# Tuning a minibinder against an Actinomyces glutaredoxin domain

Our target is a glutaredoxin domain-containing protein from Actinomyces: MMGTHDHRTPWLDVYTLPSCPQCEQTLHHIDHIGARHRARPLADHPDAQALAAEHHVSSAPVVVAMSPVGLVAGVWGGHRPDLIRAHLEAFSDVPSVWDETEEAAS

We start from this 90-residue minibinder: SLKYYAKNFEQFYEHRGYYKAIMRLVKGLENAKGEEAKKLRDKIREILLKVAKENKEVAKFIIREVLKIAEERGDEELAELMRRLLEELA

Here is the predicted structure of the unmutated complex.
């Protein structure tokens, strides 16, 4: 039940369409590996629609890969387990840079 | 803008070792003082300039990551260094 915007780790925003086999494959894969993510209908998110258009993404799901600080690191379409793995690997084995800031404030 | 960072995903992935090295230095700054902190900031700058020679846009992405951390941590010297680098690479 962690918030979908945890700024300590990377995550994946997965924007879906109705009746979308690749969306189901993508979410099943993400759930299996235990990665942080949000699943959201593409129709309700103009920002994601704009990103998809800019990146010429023509297949669902539209996946927006988020860095630990909340910057967009990547945008792609379809079921791409290779890109999911690459995104998570790019930020793996990096020490948390926020926990000590909170401790210092206390 | 967010639009810019999405185009560099595979290039960022190719340079992920630099990102990880920089983040270890940023972690080290948490408890560093005086001359040690200066040495860590100097090393961060050195690595970012090397990244920029290979891919300026990947360097800008990493700089923005570090800038956000520096601002949240209240590390104004690191934040100013990152802002200056962004101006130089504009």
């Amino acid at each position: 039940m962690m918030g979908t915007h945890d700024h300590r780790t990377p995550w994946l925003d997965v924007y879906t369409l109705p009746s979308c086999p690749q969306c189901e494959q993508t979410l099943h894969h993400i759930d299996h590996i235990g990665a942080r993510h949000r699943a959201r209908p593409l129709a309700d998110h103009p920002d994601a629609q704009a990103l998809a258009a800019e990146h010429h993404v023509s297949s669902a799901p539209v996946v927006v890969a988020m860095s630990p600080v909340g910057l967009v690191a990547g945008v792609w379409g379809g079921h791409r387990p290779d890109l999911i793995r690459a995104h998570l690997e790019a930020f793996s084995d990096v020490p948390s840079v926020w926990d000590e800031t909170e401790e210092a404030a206390s | 803008s967010l639009k810019y960072y999405a185009k560099n995903f595979e290039q960022f992935y190719e340079h992920r070792g630099y990102y990880k090295a920089i983040m270890r230095l940023v972690k080290g700054l948490e408890n560093a003082k005086g001359e040690e902190a200066k040495k860590l900031r100097d090393k961060i700058r050195e690595i970012l300039l090397k990244v920029a020679k290979e891919n300026k846009e990947v360097a800008k992405f990493i700089i923005r990551e570090v800038l956000k951390i520096a601002e949240e941590r209240g590390d104004e010297e690191l934040a100013e260094l990152m802002r200056r680098l962004l101006e130089e690479l504009a």

Let's look at the site. The binder's first helix lies along the target's L83 to F91 helix and the loop beyond it, including V94, P95 and V97. Its third helix meets target S67, V69, L71 and W98.

Every structure and binding effect here is predicted, not measured. Each mutant is made from the best design so far, the parent, and replaces it only by ranking higher.

## A to P at position 6, R to S at position 16

Binder A6, in a loop, touches target H55 and V75, while R16, in the first helix, touches target A90 and forms a salt bridge with E89. In this mutant, the predicted hold on the target is stronger, so both mutations carry forward.

The pose shifts. P6 meets target A73, S16 keeps target A90, and binder L2 and Y5 reach target L51. Proline may stiffen the loop usefully, though we cannot credit either mutation alone.

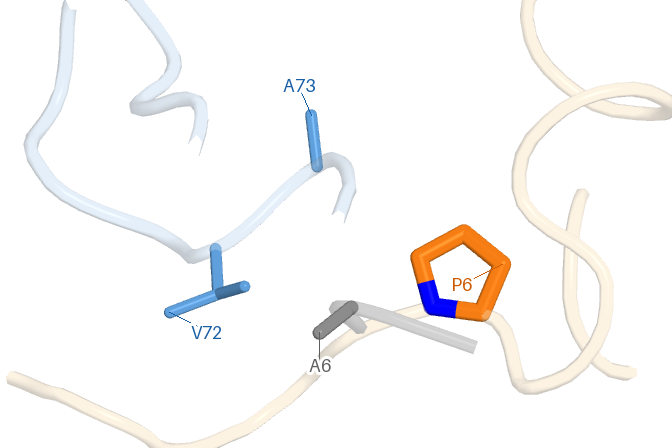
A to P at position 6 near target V72 and A73, overlaid on the new pose, with the old side chain gray, the new orange and target residues blue. Each close-up shows one of several predicted models, with close polar atoms joined by dashes; the text follows the consensus of the predictions, so the two can differ.

## M to I at position 23, K to R at position 27, L to K at position 40

In the first helix, M23 touches target V94 and V97, and K27 touches target P95 and V97 while hydrogen bonding to the S96 backbone. L40, in the second helix, has no steady contact. For binding, the combination is predicted to be detrimental.

I23 keeps only target V94, R27 moves to target D99 and E100, and K40 stays unengaged. Uncovering the target's hydrophobic P95 and V97 may be the cost.

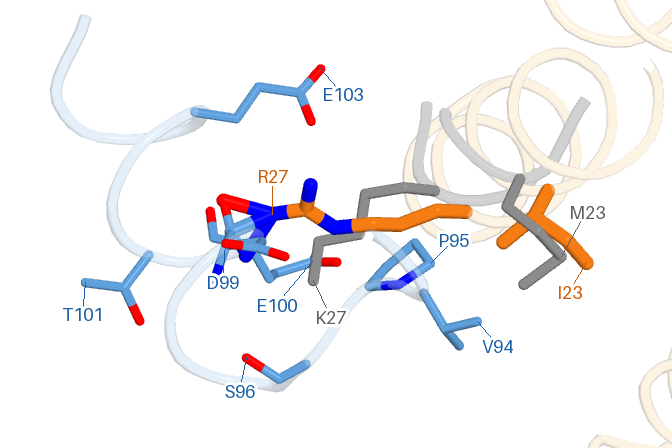
K to R at position 27 and M to I at position 23, near target V94, P95, D99 and E100.

## Y to W at position 4, E to V at position 72

Loop residue Y4 grazes target L71 and V72, and E72, in the third helix, grazes target W98. The mutant is predicted to perform about on a par with the parent, which stays.

W4 now lies against target H55 and V72 to G74, and binder V72 against target W98. Added contact, then, need not bring a gain.

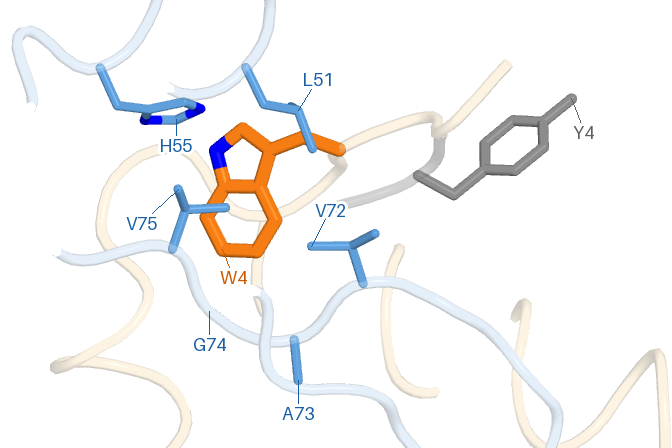
Y to W at position 4, overlaid on the new pose, near target H55 and V72 to G74.

## M to I at position 23, K to V at position 27, E to Y at position 30

M23 and K27 lie along the target's V94 to V97 stretch, and E30 brushes target S96 and V97. This mutant is expected to bind more tightly than the parent, and all three mutations carry forward.

I23 touches target V94 and V97, V27 covers target P95 and V97, and Y30 only skims that V97. Binder R73 gains a hydrogen bond to the target's V97 backbone. Since I23 also appears in a losing mutant, valine's fit to this nonpolar stretch is a plausible explanation, though it is not isolated.

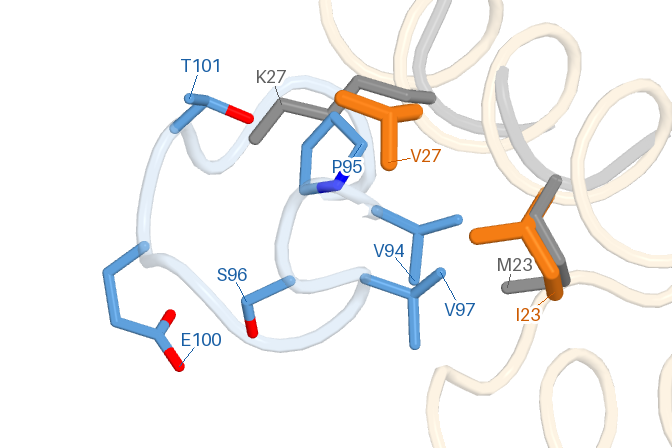
K to V at position 27 and M to I at position 23, near target V94, P95 and V97.

## S to R at position 16, I to L at position 23

S16 rests on target A90, and I23 on target V94 and V97. Benchmarked against the parent, this mutant ranks lower for predicted binding.

Both new residues keep those partners, but R16 does not recover its salt bridge, and binder L2 and Y4 lose contacts. Perhaps the long arginine nudges the binder and loosens its opening loop.

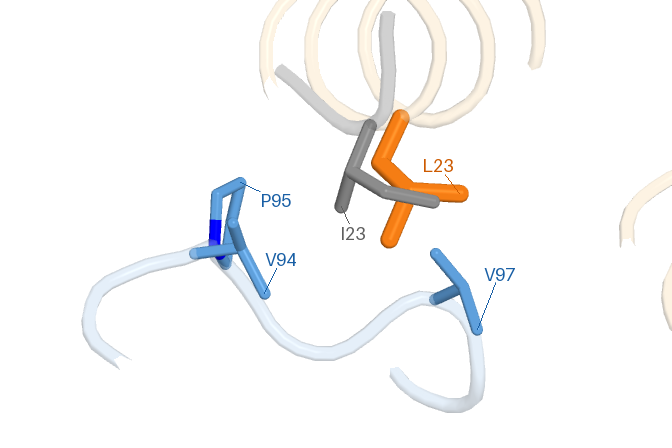
I to L at position 23, near target V94, P95 and V97.

## F to D at position 9, Y to R at position 13, F to H at position 61

In the first helix, F9 touches target G74 to W76 and L83, while Y13 sits among target W76, A86, H87 and A90, hydrogen bonding to H87. F61, in the third helix, touches target L71, A73 and F91. Here the modelled hold on the target is far weaker.

No reliable pose emerges. Placing charges on this largely nonpolar surface is probably costly, because they must shed water.

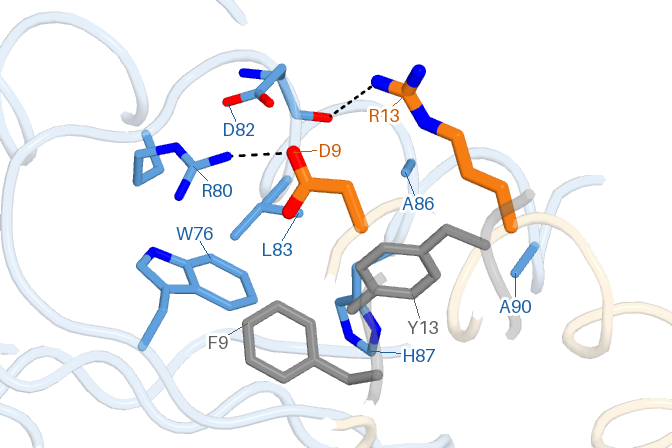
Y to R at position 13 and F to D at position 9, with target W76, L83 and H87.

## Y to L at position 13, S to K at position 16, R to E at position 73

Y13 hydrogen bonds to target H87, S16 touches target A90, and R73, in the third helix, holds the target's W98 and V97 backbone. For predicted binding, this set is strongly detrimental.

L13 reaches only target A86, K16 keeps target A90, and E73 makes just glancing contacts. Losing tyrosine's ring and hydroxyl likely matters, as may losing arginine's hydrogen bond.

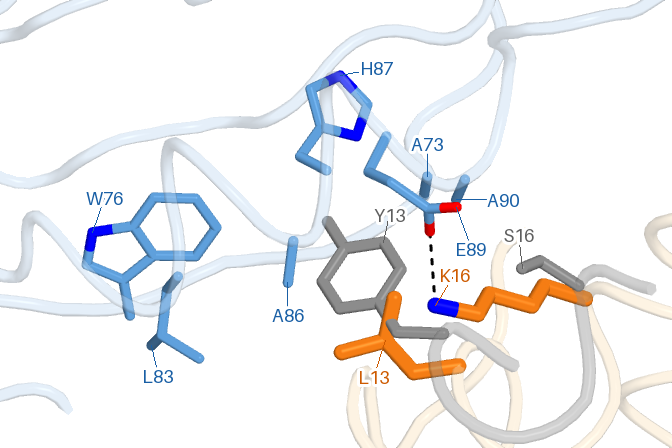
Y to L at position 13 and S to K at position 16, near target W76, A86, H87 and A90.

## Y to I at position 19, R to W at position 24

Midway along the first helix, Y19 leans on target F91, and R24 hydrogen bonds to the target's D93 backbone. This form is computed to perform far worse than the parent.

The binder cannot be placed with confidence, so we have no new contacts to explain the drop.

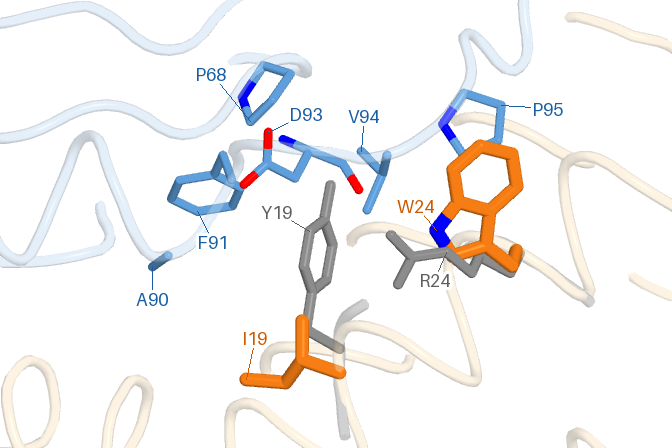
R to W at position 24 and Y to I at position 19, laid onto the parent's pose near target F91 and D93.

## K to R at position 20, E to K at position 65

K20 touches target A90 and V94 and hydrogen bonds to the backbone of E89 and S92. E65, in the third helix, hydrogen bonds to target S67 and touches V69. The mutant is expected to bind less tightly than the parent.

It adopts a different pose, with R20 on target A86 and A90, and K65 salt-bridged to target E54. That bridge apparently cannot repay the lost hydrogen bonds.

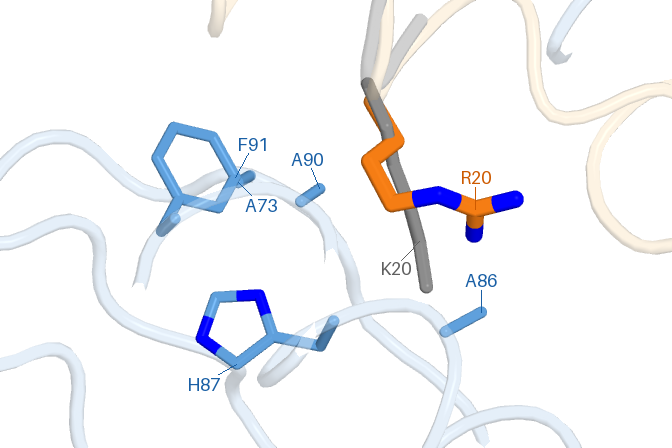
K to R at position 20, overlaid on the new pose, near target A86 and A90.

## Y to F at position 4, F to Y at position 61

Y4 touches target L71, and F61 touches target L71, A73 and F91. Set against the parent, this mutant ranks about equally for predicted binding.

F4 just brushes target V72, and Y61 keeps only target A73. New contacts from binder R24 and E65 may offset the losses.

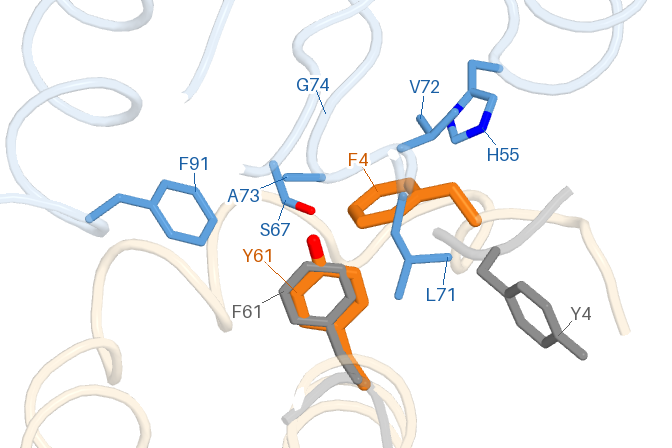
F to Y at position 61 and Y to F at position 4, near target L71 to A73 and F91.

## Y to E at position 30, E to D at position 65

Y30 skims target V97, while E65 engages target S67 and V69. In this mutant, the predicted hold is weaker.

Both replacements keep those partners, but binder Y4, F61 and R73 lose contacts. The shorter aspartate may pull the third helix out of place to reach target S67.

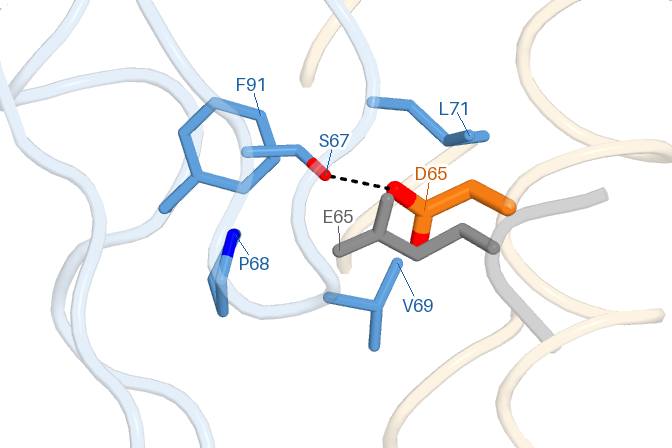
E to D at position 65, near target S67 and V69.

## E to D at position 65, I to T at position 69

E65 meets target S67 and V69, and one turn along, I69 touches target V97 and W98. The pair is computed to be detrimental for binding.

D65 again keeps its partners, but T69 loses target W98. A smaller, polar threonine probably suits that hydrophobic patch less well, although aspartate may contribute too.

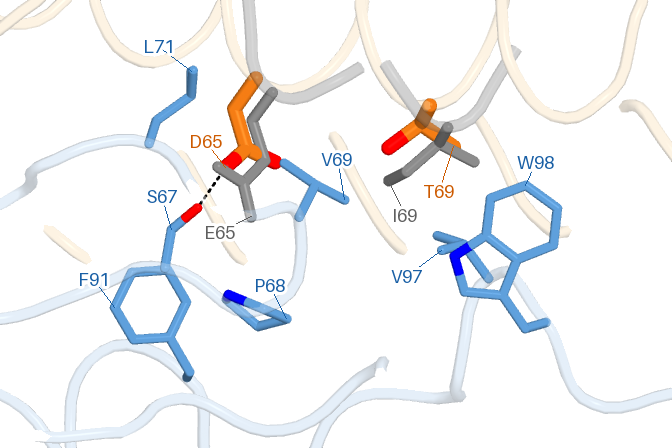
E to D at position 65 and I to T at position 69, near target S67, V69, V97 and W98.

## R to F at position 24, R to K at position 64, E to V at position 65

R24 hydrogen bonds to the target's D93 backbone, R64 grazes target L71, and E65 hydrogen bonds to target S67. This form is predicted to perform worse than the parent.

F24 lies on target V94 and P95, K64 still grazes target L71, and V65 keeps target V69. Both hydrogen bonds are gone, and nonpolar contact seems not to compensate.

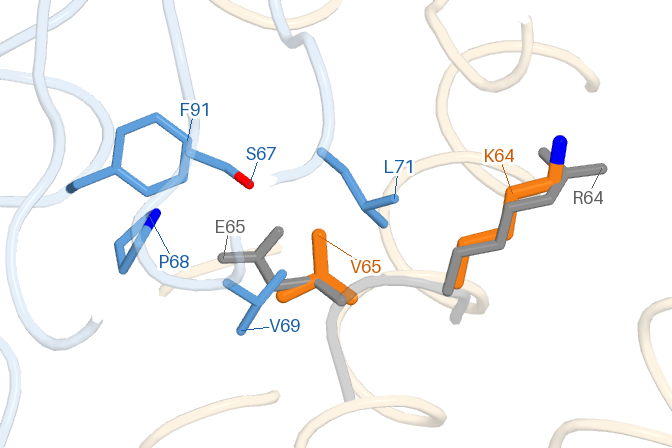
E to V at position 65 and R to K at position 64, near target S67, V69 and L71.

## K to V at position 20, E to Y at position 72

K20 reaches the backbone of target E89 and S92, and E72 rests against target W98. This mutant is expected to bind far less tightly than the parent.

There is no dependable pose to inspect. Valine cannot replace lysine's hydrogen bonds at the end of the target's helix, a likely cause, though the bulky tyrosine could also interfere.

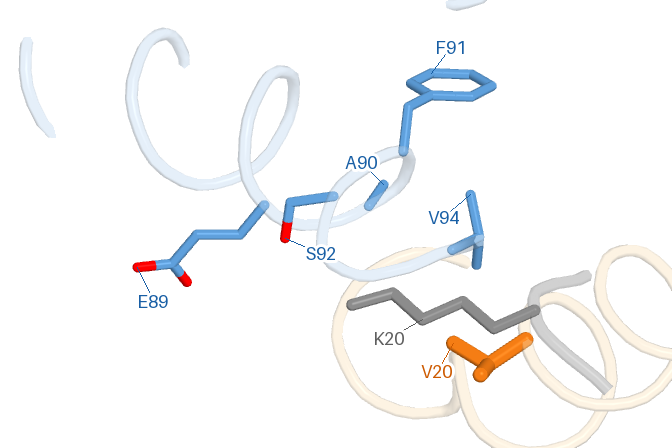
K to V at position 20, laid onto the parent's pose near target E89 and S92.

## Y to L at position 30, N to R at position 31, N to S at position 55

Y30 skims target V97, N31 hydrogen bonds to target T101, and loop residue N55 has no lasting contact. Compared with the parent, the mutant ranks about the same for predicted binding.

L30 meets target V97 and E100, while R31 and S55 have no steady partner. This edge of the interface appears tolerant.

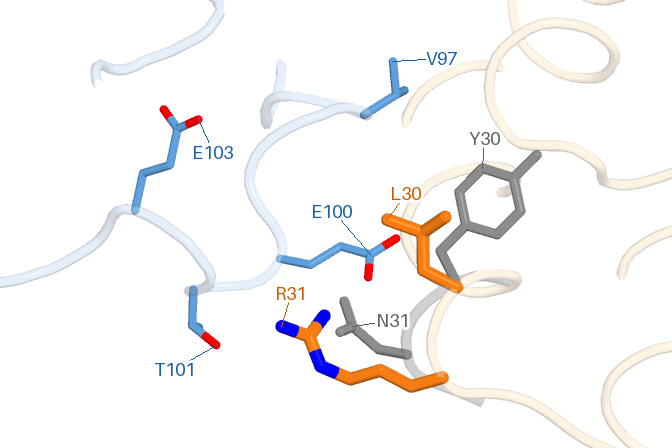
Y to L at position 30 and N to R at position 31, near target V97, E100 and T101.

## Y to T at position 5, Y to Q at position 13

Loop residue Y5 touches target H55 and V72, and Y13 sits among target W76, A86, H87 and A90. In this mutant, the computed hold is far weaker.

T5 loses steady contact, and Q13 keeps only target A86. Every mutant replacing Y13 so far drops sharply, which suggests this tyrosine matters, though it never changes alone.

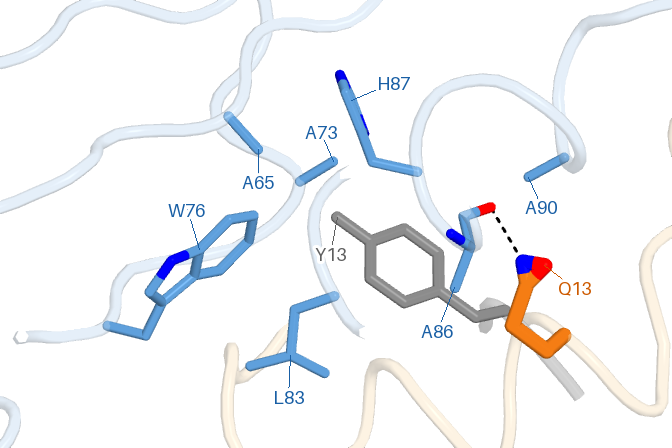
Y to Q at position 13, near target W76, A86, H87 and A90.

## F to A at position 9, E to M at position 72

F9 touches target G74 to W76 and L83, and E72 touches target W98. For predicted binding, the pair is roughly neutral.

A9 keeps target G74 and W76, and M72 touches target H7 and W98. Either the phenyl ring matters less than its contacts suggest, or gains elsewhere offset its loss.

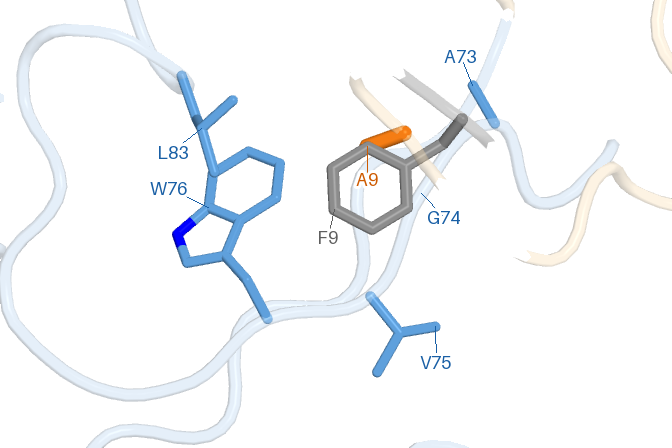
F to A at position 9, near target G74, V75, W76 and L83.

## What this target wants

The best design carries P6, S16, I23, V27 and Y30, and is predicted to bind far better than the start, with a confidently modelled interface: SLKYYPKNFEQFYEHSGYYKAIIRLVVGLYNAKGEEAKKLRDKIREILLKVAKENKEVAKFIIREVLKIAEERGDEELAELMRRLLEELA

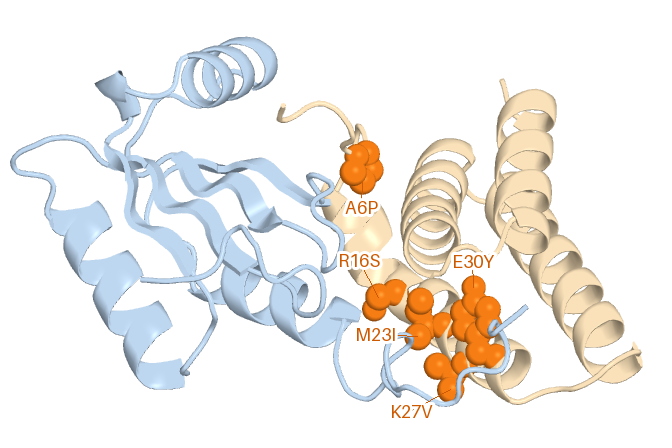
The final complex, with the target pale blue, the binder pale orange and side chains that differ from the start as orange spheres.

Because the mutations come in groups, our lessons about single positions are inferences. On the binder's first helix, the predictions favor tyrosine at 13 against target W76 and H87, a small residue at 16, and lysine at 20 to reach the target's backbone. They favor branched hydrophobic residues at 23 and 27 over target V94, P95 and V97, and keeping binder Y19 and R24.

In the binder's opening loop, they favor proline at 6, with L2 and Y5 against the target. On the third helix, they favor an aromatic ring at 61, glutamate at 65 for target S67, and isoleucine at 69 with arginine at 73 for target V97 and W98.

Binder positions 4, 30, 31 and 72 accept some variation, and 9 can accept alanine. The predictions argue against replacing Y13 or K20, putting long positive side chains at 16 or 27, and shortening E65 or reversing its charge.